The starting design is a 63-residue minibinder with two helices and two strands, set against a nuclear transport factor 2 family protein from Microbacterium proteolyticum. Its second strand lies alongside a target strand and pairs with it through backbone hydrogen bonds.

Target sequence: MGSRGALSGRLPVADGEPVASVAYSVLRRDWANGTTTPVPSSSPDDRARVIAAAWAAEEQLLTPGVRGDSAALRRLLAEDFVEIGQSGRRWTRDDIIAALVSDPGRGGGELSEREARRLAPALVLLHYLLRLDGRNSRRTSIWRSEPEPRCVFHQGTPVP

Starting design: GPYDPAEVRAATDDILRRAGANPRDMRIIPPYDLEDDRFVWLFEFRDPAKAEVLARRLARLRQ

Modelled complex:
């Protein structure tokens, strides 16, 4: 697999949980031109860390074991969490937890076409395509990043 | 979006080569299109000492 395997997004280390991280960023034009733009006092590496933590947390919500575990769900979902289901129904955090605990489903799926944008210093918007059980849906999540990532909004739209 | 996998791979390989880092020591969260046109990586480690080494070397590349 050419470009997908080449994206360094594959984890080459063993399955153990990582315990340390380094964030790094560079302006795309600086890399292309071999130039250096002075780093501002607010660190772009903190932005990178916030966005990556949101992706890791989103992937945890899709993890089969987490979906049946109400304590895990309460750690990942904000008290004011809202989901708009694919049917258009609005669900609160307690609604979603009750539904998932009683019928967790398989979870999982394959994420692609990932996009992320920081809407505010501690607020991240994620968008992706989820392929699960032969079906595609476009997903949007909003994560409040401090003190730990908490999802405040999720919506999925089926792709015909 | 301006997502180009070949460019991202080239940038990732270049940064790790310049830092003298072995990609097998880490999990790499790849760059994705961001609003400010910036390549952004997160490198995750099971070994904190290797993370510290990478952080120091990357800081030197900024200078």
């Amino acid at each position: 697999m050419g470009s997908r395997g080449a994206l360094s997004g594959r984890l080459p280390v063993a399955d153990g949980e990582p315990v340390a991280s380094v964030a790094y960023s560079v302006l795309r034009r600086d890399w292309a031109n071999g130039t250096t733009t002075p780093v501002p006092s607010s660190s772009p590496d903190d932005r990178a860390r916030v966005i990556a933590a949101a992706w890791a947390a989103e992937e945890q919500l899709l993890t089969p074991g987490v979906r049946g575990d109400s304590a895990a769900l309460r750690r990942l979902l904000a008290e004011d969490f809202v989901e708009i289901g694919q049917s258009g129904r609005r669900w609160t955090r307690d609604d979603i937890i009750a539904a998932l605990v009683s019928d967790p489903g398989r979870g999982g799926g394959e994420l692609s076409e990932r996009e992320a944008r920081r809407l505010a210093p501690a607020l991240v918007l994620l968008h992706y395509l989820l392929r699960l059980d032969g079906r595609n849906s476009r997903r949007t999540s909003i994560w409040r990043s401090e003190p730990e990532p908490r999802c405040v909004f999720h919506q999925g739209t089926p792709v015909p | 979006g301006p997502y180009d996998p070949a460019e991202v791979r080239a940038a990732t390989d270049d940064i790790l080569r310049r830092a003298g880092a072995n990609p097998r020591d880490m999990r790499i969260i790849p760059p994705y299109d961001l609003e400010d046109d910036r390549f952004v990586w997160l490198f995750e480690f099971r070994d904190p000492a290797k993370a510290e080494v990478l952080a120091r070397r990357l800081a030197r590349l900024r200078q």

The pairing runs from binder D37 to F45, opposite target R28 to V19. The binder's first helix rests against target W31 and Y24, while its second helix covers target V19, V22 and Y24. Below, target residues are labelled as such, and all others belong to the binder. All structures and binding changes here are computed predictions, not measurements.

Round 1 makes D13E and D37P, and the modelled complex seems more loosely bound. D13, in the first helix, has no lasting contact with the target. D37 begins the paired strand, with a backbone hydrogen bond and a salt bridge to target R28. The variant cannot be placed reliably. Proline lacks both an amide hydrogen and a charge, so it may undo this end of the pairing, though the edits are not tested apart. The starting design remains the current lead.

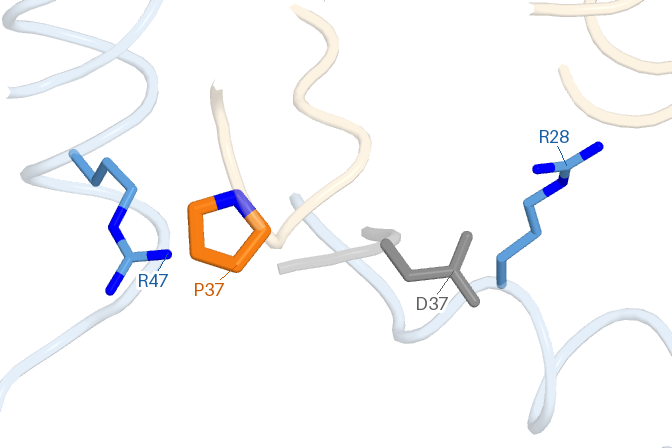
D37P near target R28 and R47, overlaid on the earlier pose, with the old side chain gray, the new one orange and target residues blue. Throughout, dashed lines are the polar contacts of just the one model drawn; the discussion ignores those that don't recur across predictions.

Round 2 tries R38K and L58V, and the predicted effect on binding is a reduction. R38, on the paired strand, hydrogen bonds to target S25 and lies against target V26, L27 and P44. L58, in the second helix, leans on target Y24. No dependable pose emerges. Lysine may not reproduce arginine's hydrogen bonding, and valine may be too short to reach the tyrosine. Both edits are dropped.

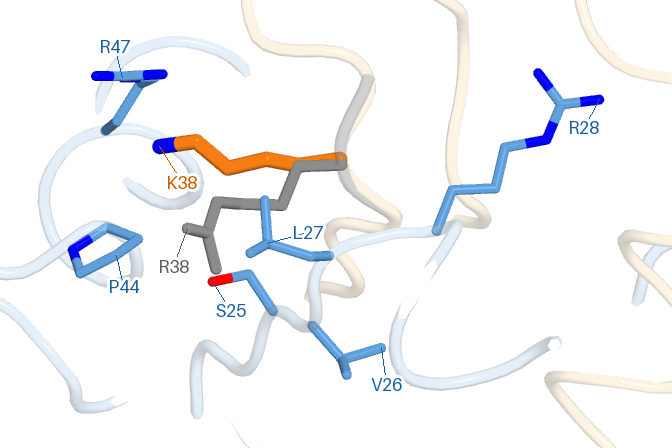
R38K overlaid on the earlier pose, among target S25, V26, L27 and P44.

In round 3, the prediction is that P2E, L34M and R62Y together weaken binding. P2 has no regular partner, loop residue L34 touches target I51, and R62 ties the second helix to target Y24, S25 and D45. The variant's placement is uncertain. Tyrosine cannot replace arginine's salt bridge to target D45, which is one plausible cause among the changes. The current lead stands.

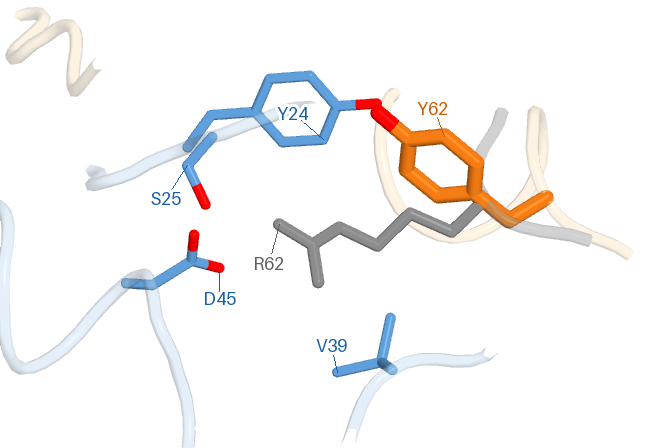
R62Y overlaid on the earlier pose, beside target Y24, S25, V39 and D45.

With P30Y in round 4, the modelled complex seems more tightly bound. The proline, in the first strand, makes no steady contact, and the tyrosine only grazes target L7. Its neighbours gain more: I29 meets target W55, P31 meets target I51, and D33 forms a salt bridge with target R47, while F39 and V40 give up some packing. Replacing the rigid proline may let this strand settle against the target's helix. P30Y is carried forward.

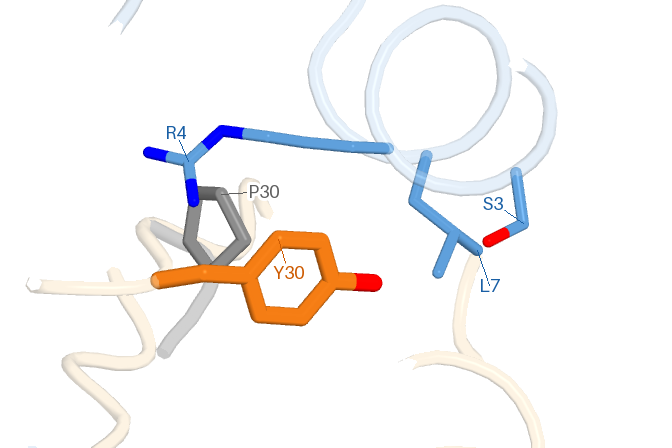
P30Y near target S3, R4 and L7, with the old binder overlaid on the new pose.

Round 5 tests A55E, and its predicted effect, judged against the current lead, is neutral. Alanine and glutamate both rest on target V22 from the second helix. The site apparently has room for a longer side chain but offers the charge no partner. The edit is not kept.

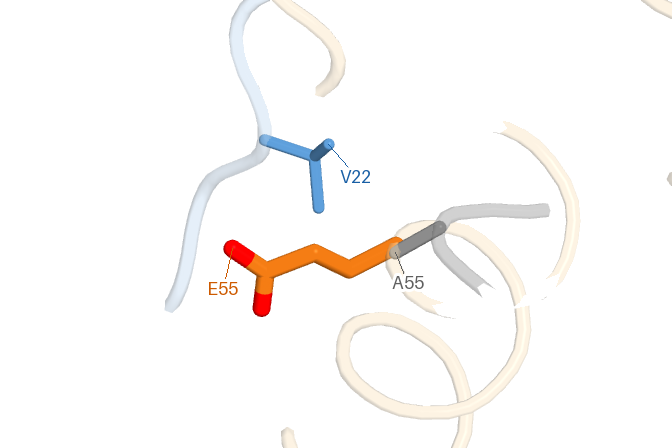
A55E beside target V22.

In round 6, P5N and P23S are expected to leave binding unchanged. Position 5, in the first helix, has no persistent target contact with either side chain, and the loop serine at 23 merely brushes target R10. So little involvement fits the flat result, and neither edit is retained.

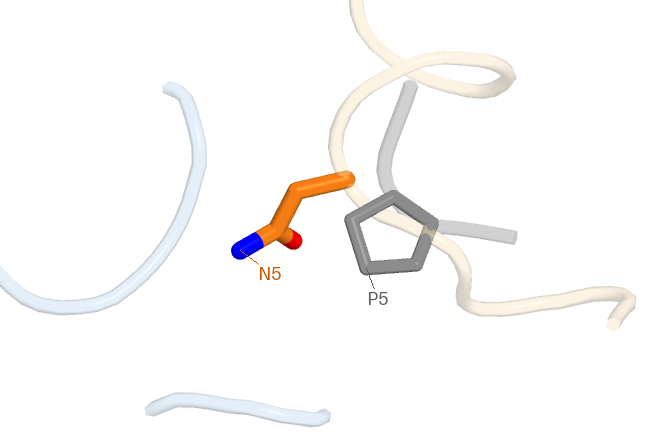
P5N with the old binder overlaid on the new pose and no target residue close enough to draw.

With D36N, F39V and F45W in round 7, the modelled complex seems far more loosely bound. In the current lead, loop residue D36 forms a salt bridge with target R47. F39 pairs with the backbone of target V26 and packs against target R28 and W31, while F45 pairs with target V19 and A20. The variant finds no convincing pose. Removing a charge, shrinking one aromatic side chain and enlarging another could each contribute. All are discarded.

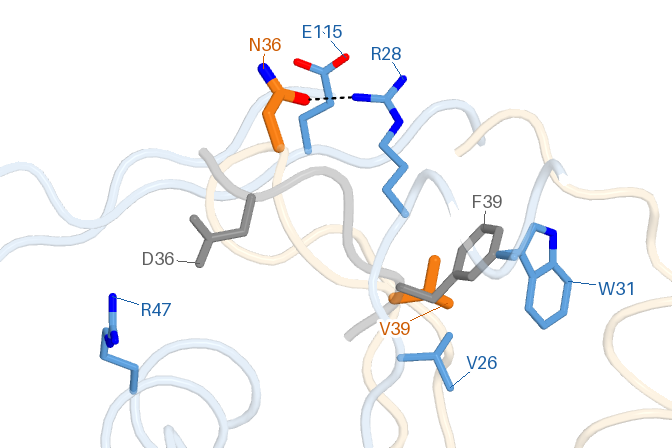
F39V and D36N with target V26, R28, W31 and R47.

Round 8 brings D36W and L58K, and the predicted effect is a large reduction in binding. Tryptophan cannot keep the salt bridge from D36 to target R47, and lysine puts a charge where leucine covers the ring of target Y24. Either could be costly, but without a reliable pose this is inference from the old contacts. The current lead is unchanged.

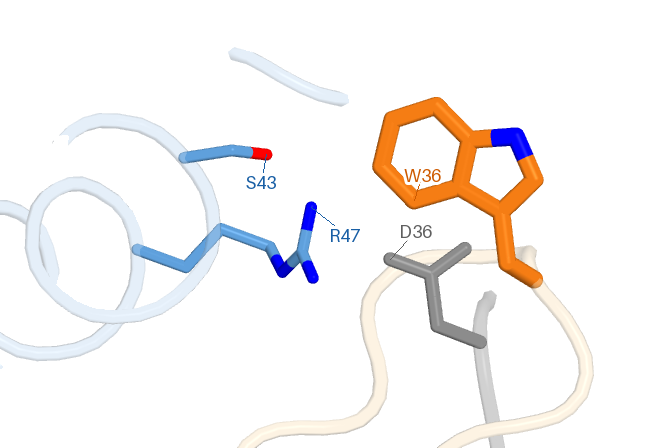
D36W overlaid on the earlier pose, near target S43 and R47.

For round 9, the prediction is that P31G and V40I strengthen binding. Glycine gives up the first-strand proline's contact with target I51 and only skims target R114. On the paired strand, isoleucine keeps valine's contact with target A48 and also reaches target I51. Elsewhere, D14 gains packing against target W31, and L34 against target R117. The extra carbon may fill hydrophobic space that the proline vacates, so the edits could be working together. Both join the current lead.

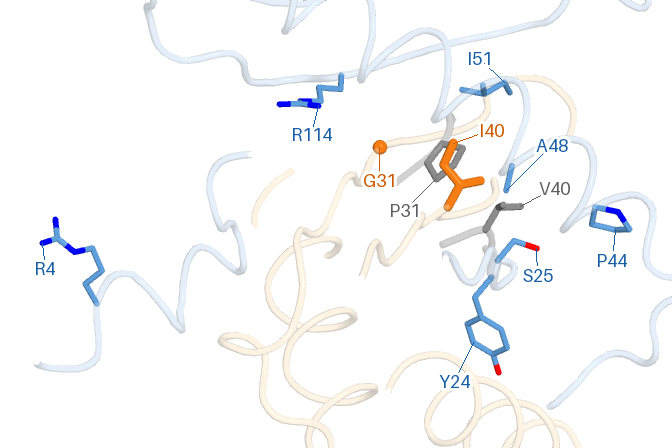
V40I and P31G with nearby target residues including A48, I51 and R114.

With G1Q and T12I in round 10, the modelled complex seems more loosely bound. Position 1 trades a faint contact with target E115 for one with target R28, and position 12, in the first helix, stays out of the interface. Yet the pose shifts: I29 leaves target A56, D33 leaves target I51, and Y32 pairs with the backbone of target R118. The edited residues' own contacts do not explain the move. Neither edit is kept.

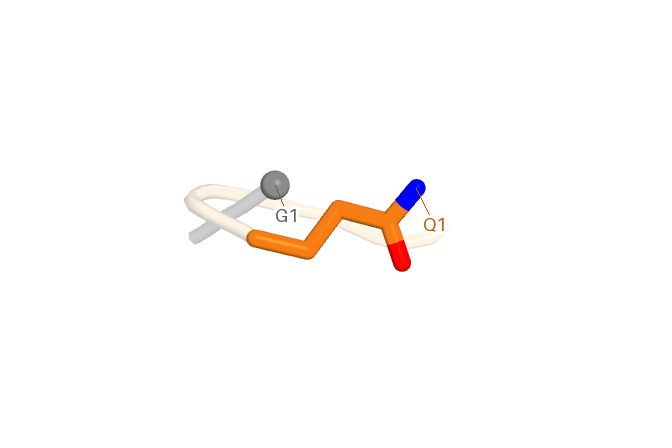
G1Q with the old binder overlaid on the new pose and no target residue within drawing range.

Round 11 makes D36K alone, and the predicted effect on binding is a reduction. Lysine still lies against target R47, but the salt bridge is gone, and nearby L34 loses its packing with target E115 and A116. A positive charge beside the arginine probably unsettles this loop. The current lead keeps its aspartate.

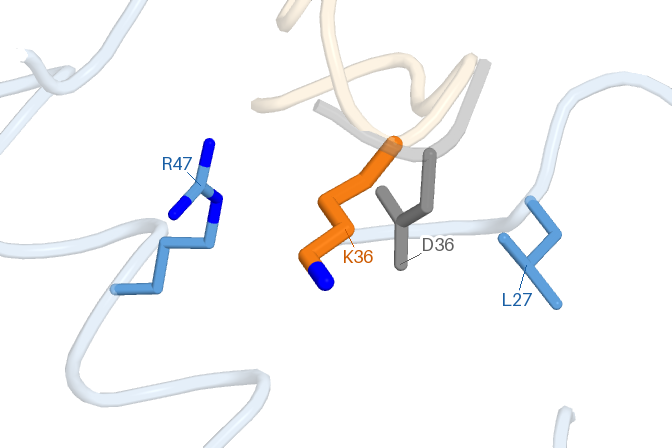
D36K beside target L27 and R47.

In round 12, A55S is expected to leave binding unchanged. Serine sits against target V22 as alanine and glutamate do, suggesting that this second-helix contact asks for little beyond the first side-chain carbon. Alanine stays.

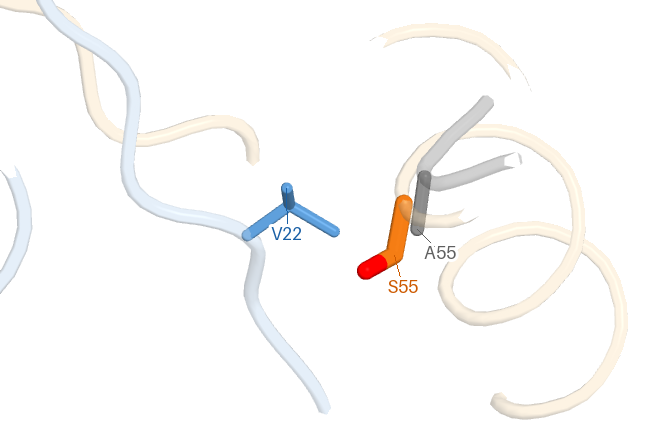
A55S beside target V22.

With G1Q and I28V in round 13, the modelled complex seems just as tightly bound. Glutamine again grazes target R28, and shortening first-strand residue 28 removes only a marginal contact with target R10. D14 loses its packing against target W31 at no evident cost. G1Q being tolerated here casts some suspicion on T12I in round 10, without isolating it. The current lead stands.

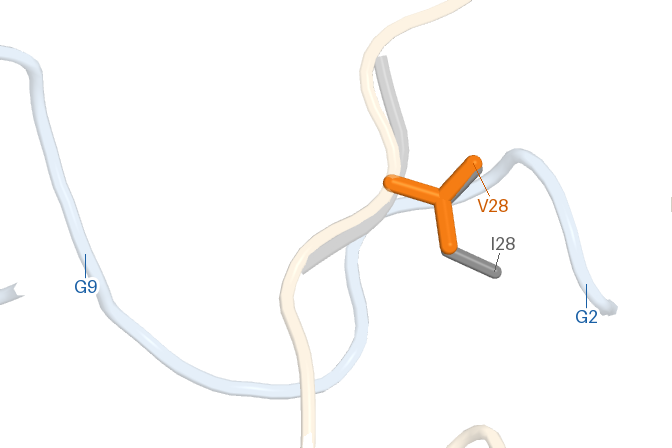
I28V near target G2 and G9.

Round 14 pairs D25E with F39K, and the predicted effect is a reduction in binding. Loop position 25 has no steady partner before or after. Lysine at 39 preserves the backbone bond to target V26 and still lies against target R28 and W31, but it brings a positive charge close to that arginine. Further along the strand, F43 loses its packing with target V22. An aromatic ring likely suits this site better, although F39K is not tested alone. Both edits are dropped.

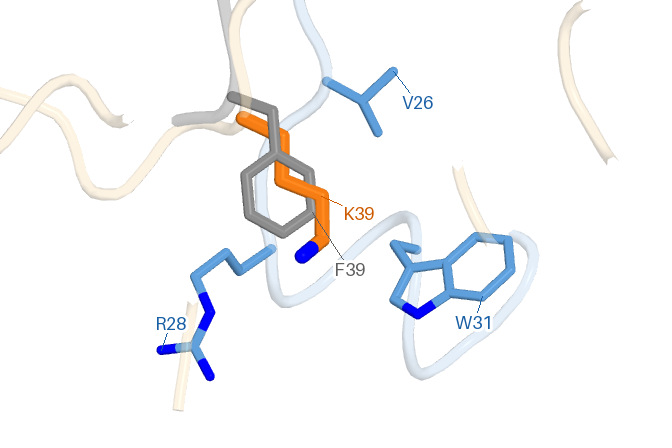
F39K among target V26, R28 and W31.

For round 15, the prediction is that M26F, R27E and D36E strengthen binding. Loop position 26 loses its slight contacts with target R10 and L11. The charge reversal at 27, in the first strand, exchanges a salt bridge to target E59 for one to target R10. E36 keeps a negative charge by target R47, though it packs there without a salt bridge. G1 and Y32 also gain contacts with target R28, and F45 with target A20, while Y3, D14 and L34 lose some. The benefit may come from this wider rearrangement and cannot be assigned to one edit. All three are carried forward.

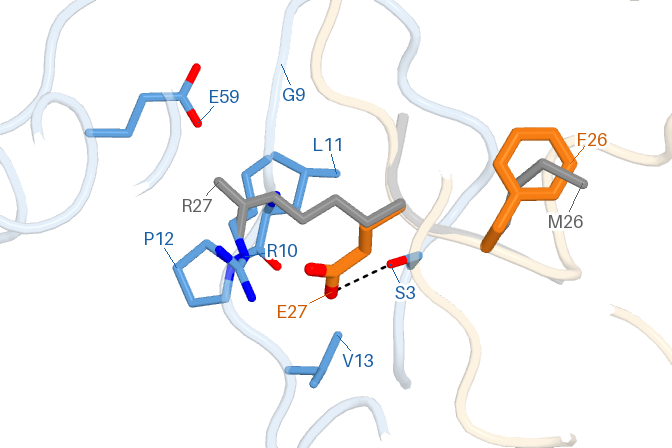
R27E and M26F with nearby target residues including R10, L11 and E59.

With I28V and E35D in round 16, the modelled complex seems more tightly bound. Valine gives up isoleucine's contact with target L7. In the loop between the strands, E35 only skims target A116 to R118, whereas D35 forms salt bridges with target R47 and R117 and a hydrogen bond to the backbone of target R118. The shorter acid appears to fit well between the arginines, though its share of the gain is not isolated. Both edits enter the current lead.

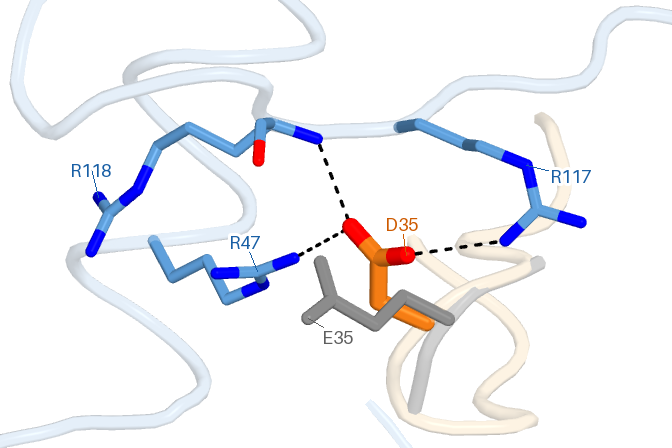
E35D among target R47, R117 and R118.

Round 17 combines G1Q, A6E and P23S, and the predicted effect is neutral. Position 1 keeps its hydrogen bond to target R28, which uses the binder's backbone and so needs no particular side chain. Positions 6 and 23 remain outside the interface. E36 gains a salt bridge to target R47 and Y32 loses packing against target R28, among small changes that seem to balance. None of the edits is kept.

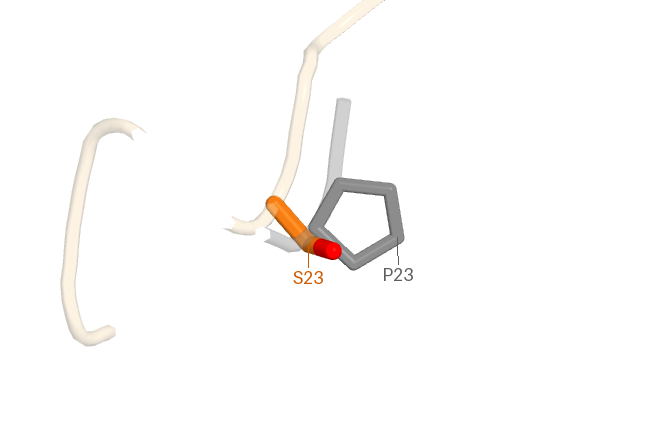
P23S, with no target residue close enough to draw.

In round 18, P23S alone is expected to leave binding unchanged. Neither proline nor serine holds a contact with the target from this loop, in line with the earlier rounds containing the edit. The current lead keeps proline.

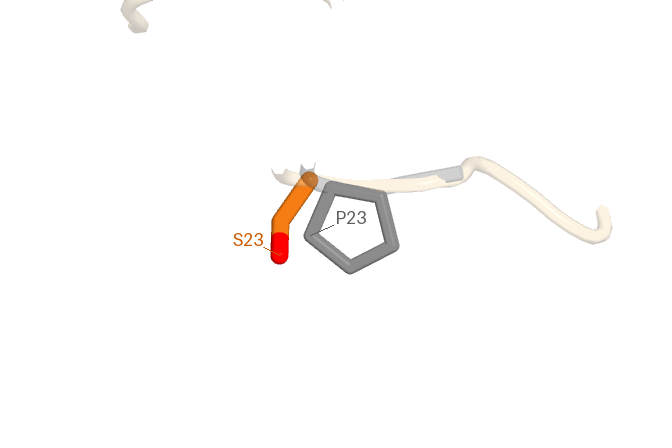
P23S, again with no target residue within drawing range.

With E36D, R38H and R62K in round 19, the modelled complex seems far more loosely bound. D36 regains a salt bridge to target R47, but histidine at 38 loses the hydrogen bond to target S25 and the contact with target P44. Lysine at 62 retains only its packing against target Y24, letting go of target S25, V39 and D45. The pose shifts as well. Since earlier leads carry D36, the lost arginines are the likelier cause, though their effects cannot be separated. The edits are discarded.

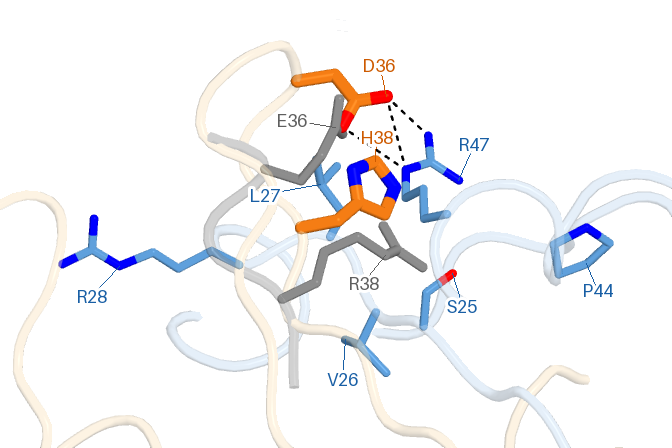
R38H and E36D with target S25, V26, L27, P44 and R47.

The best design overall is the one from round 16, which is predicted to bind far better than the start and has a confidently modelled interface. It carries M26F, R27E, I28V, P30Y, P31G, E35D, D36E and V40I.

Final design: GPYDPAEVRAATDDILRRAGANPRDFEVIYGYDLDEDRFIWLFEFRDPAKAEVLARRLARLRQ

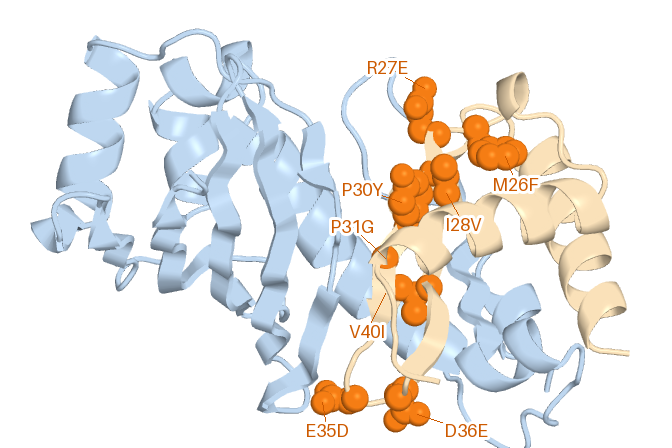
The whole final complex, with the target pale blue, the binder pale orange and side chains that differ from the start shown as orange spheres.

The predictions favor a binder built around an unbroken strand from 37 to 45, paired with target V19 to R28. Along it they favor an aromatic residue at 39 against target R28 and W31, and hydrophobic side chains such as I40 and L42 against the target helix around A48, I51 and A52. Arginines at 38 and 62 appear to supply hydrogen bonding that a positive charge alone does not, and leucine at 58 suits target Y24. These preferences rest on combined edits or on modelled contacts alone. The first strand does better with tyrosine than proline at 30, and the best design follows it with an acidic stretch, D33, D35 and E36, facing target R47 and R117.

The predictions argue against a positive charge at 36 and, less directly, against lysine or valine at 39 or 58, proline at 37, and replacing the arginines at 38 and 62. Positions 23 and 55 accept the side chains tried but offer no predicted gain.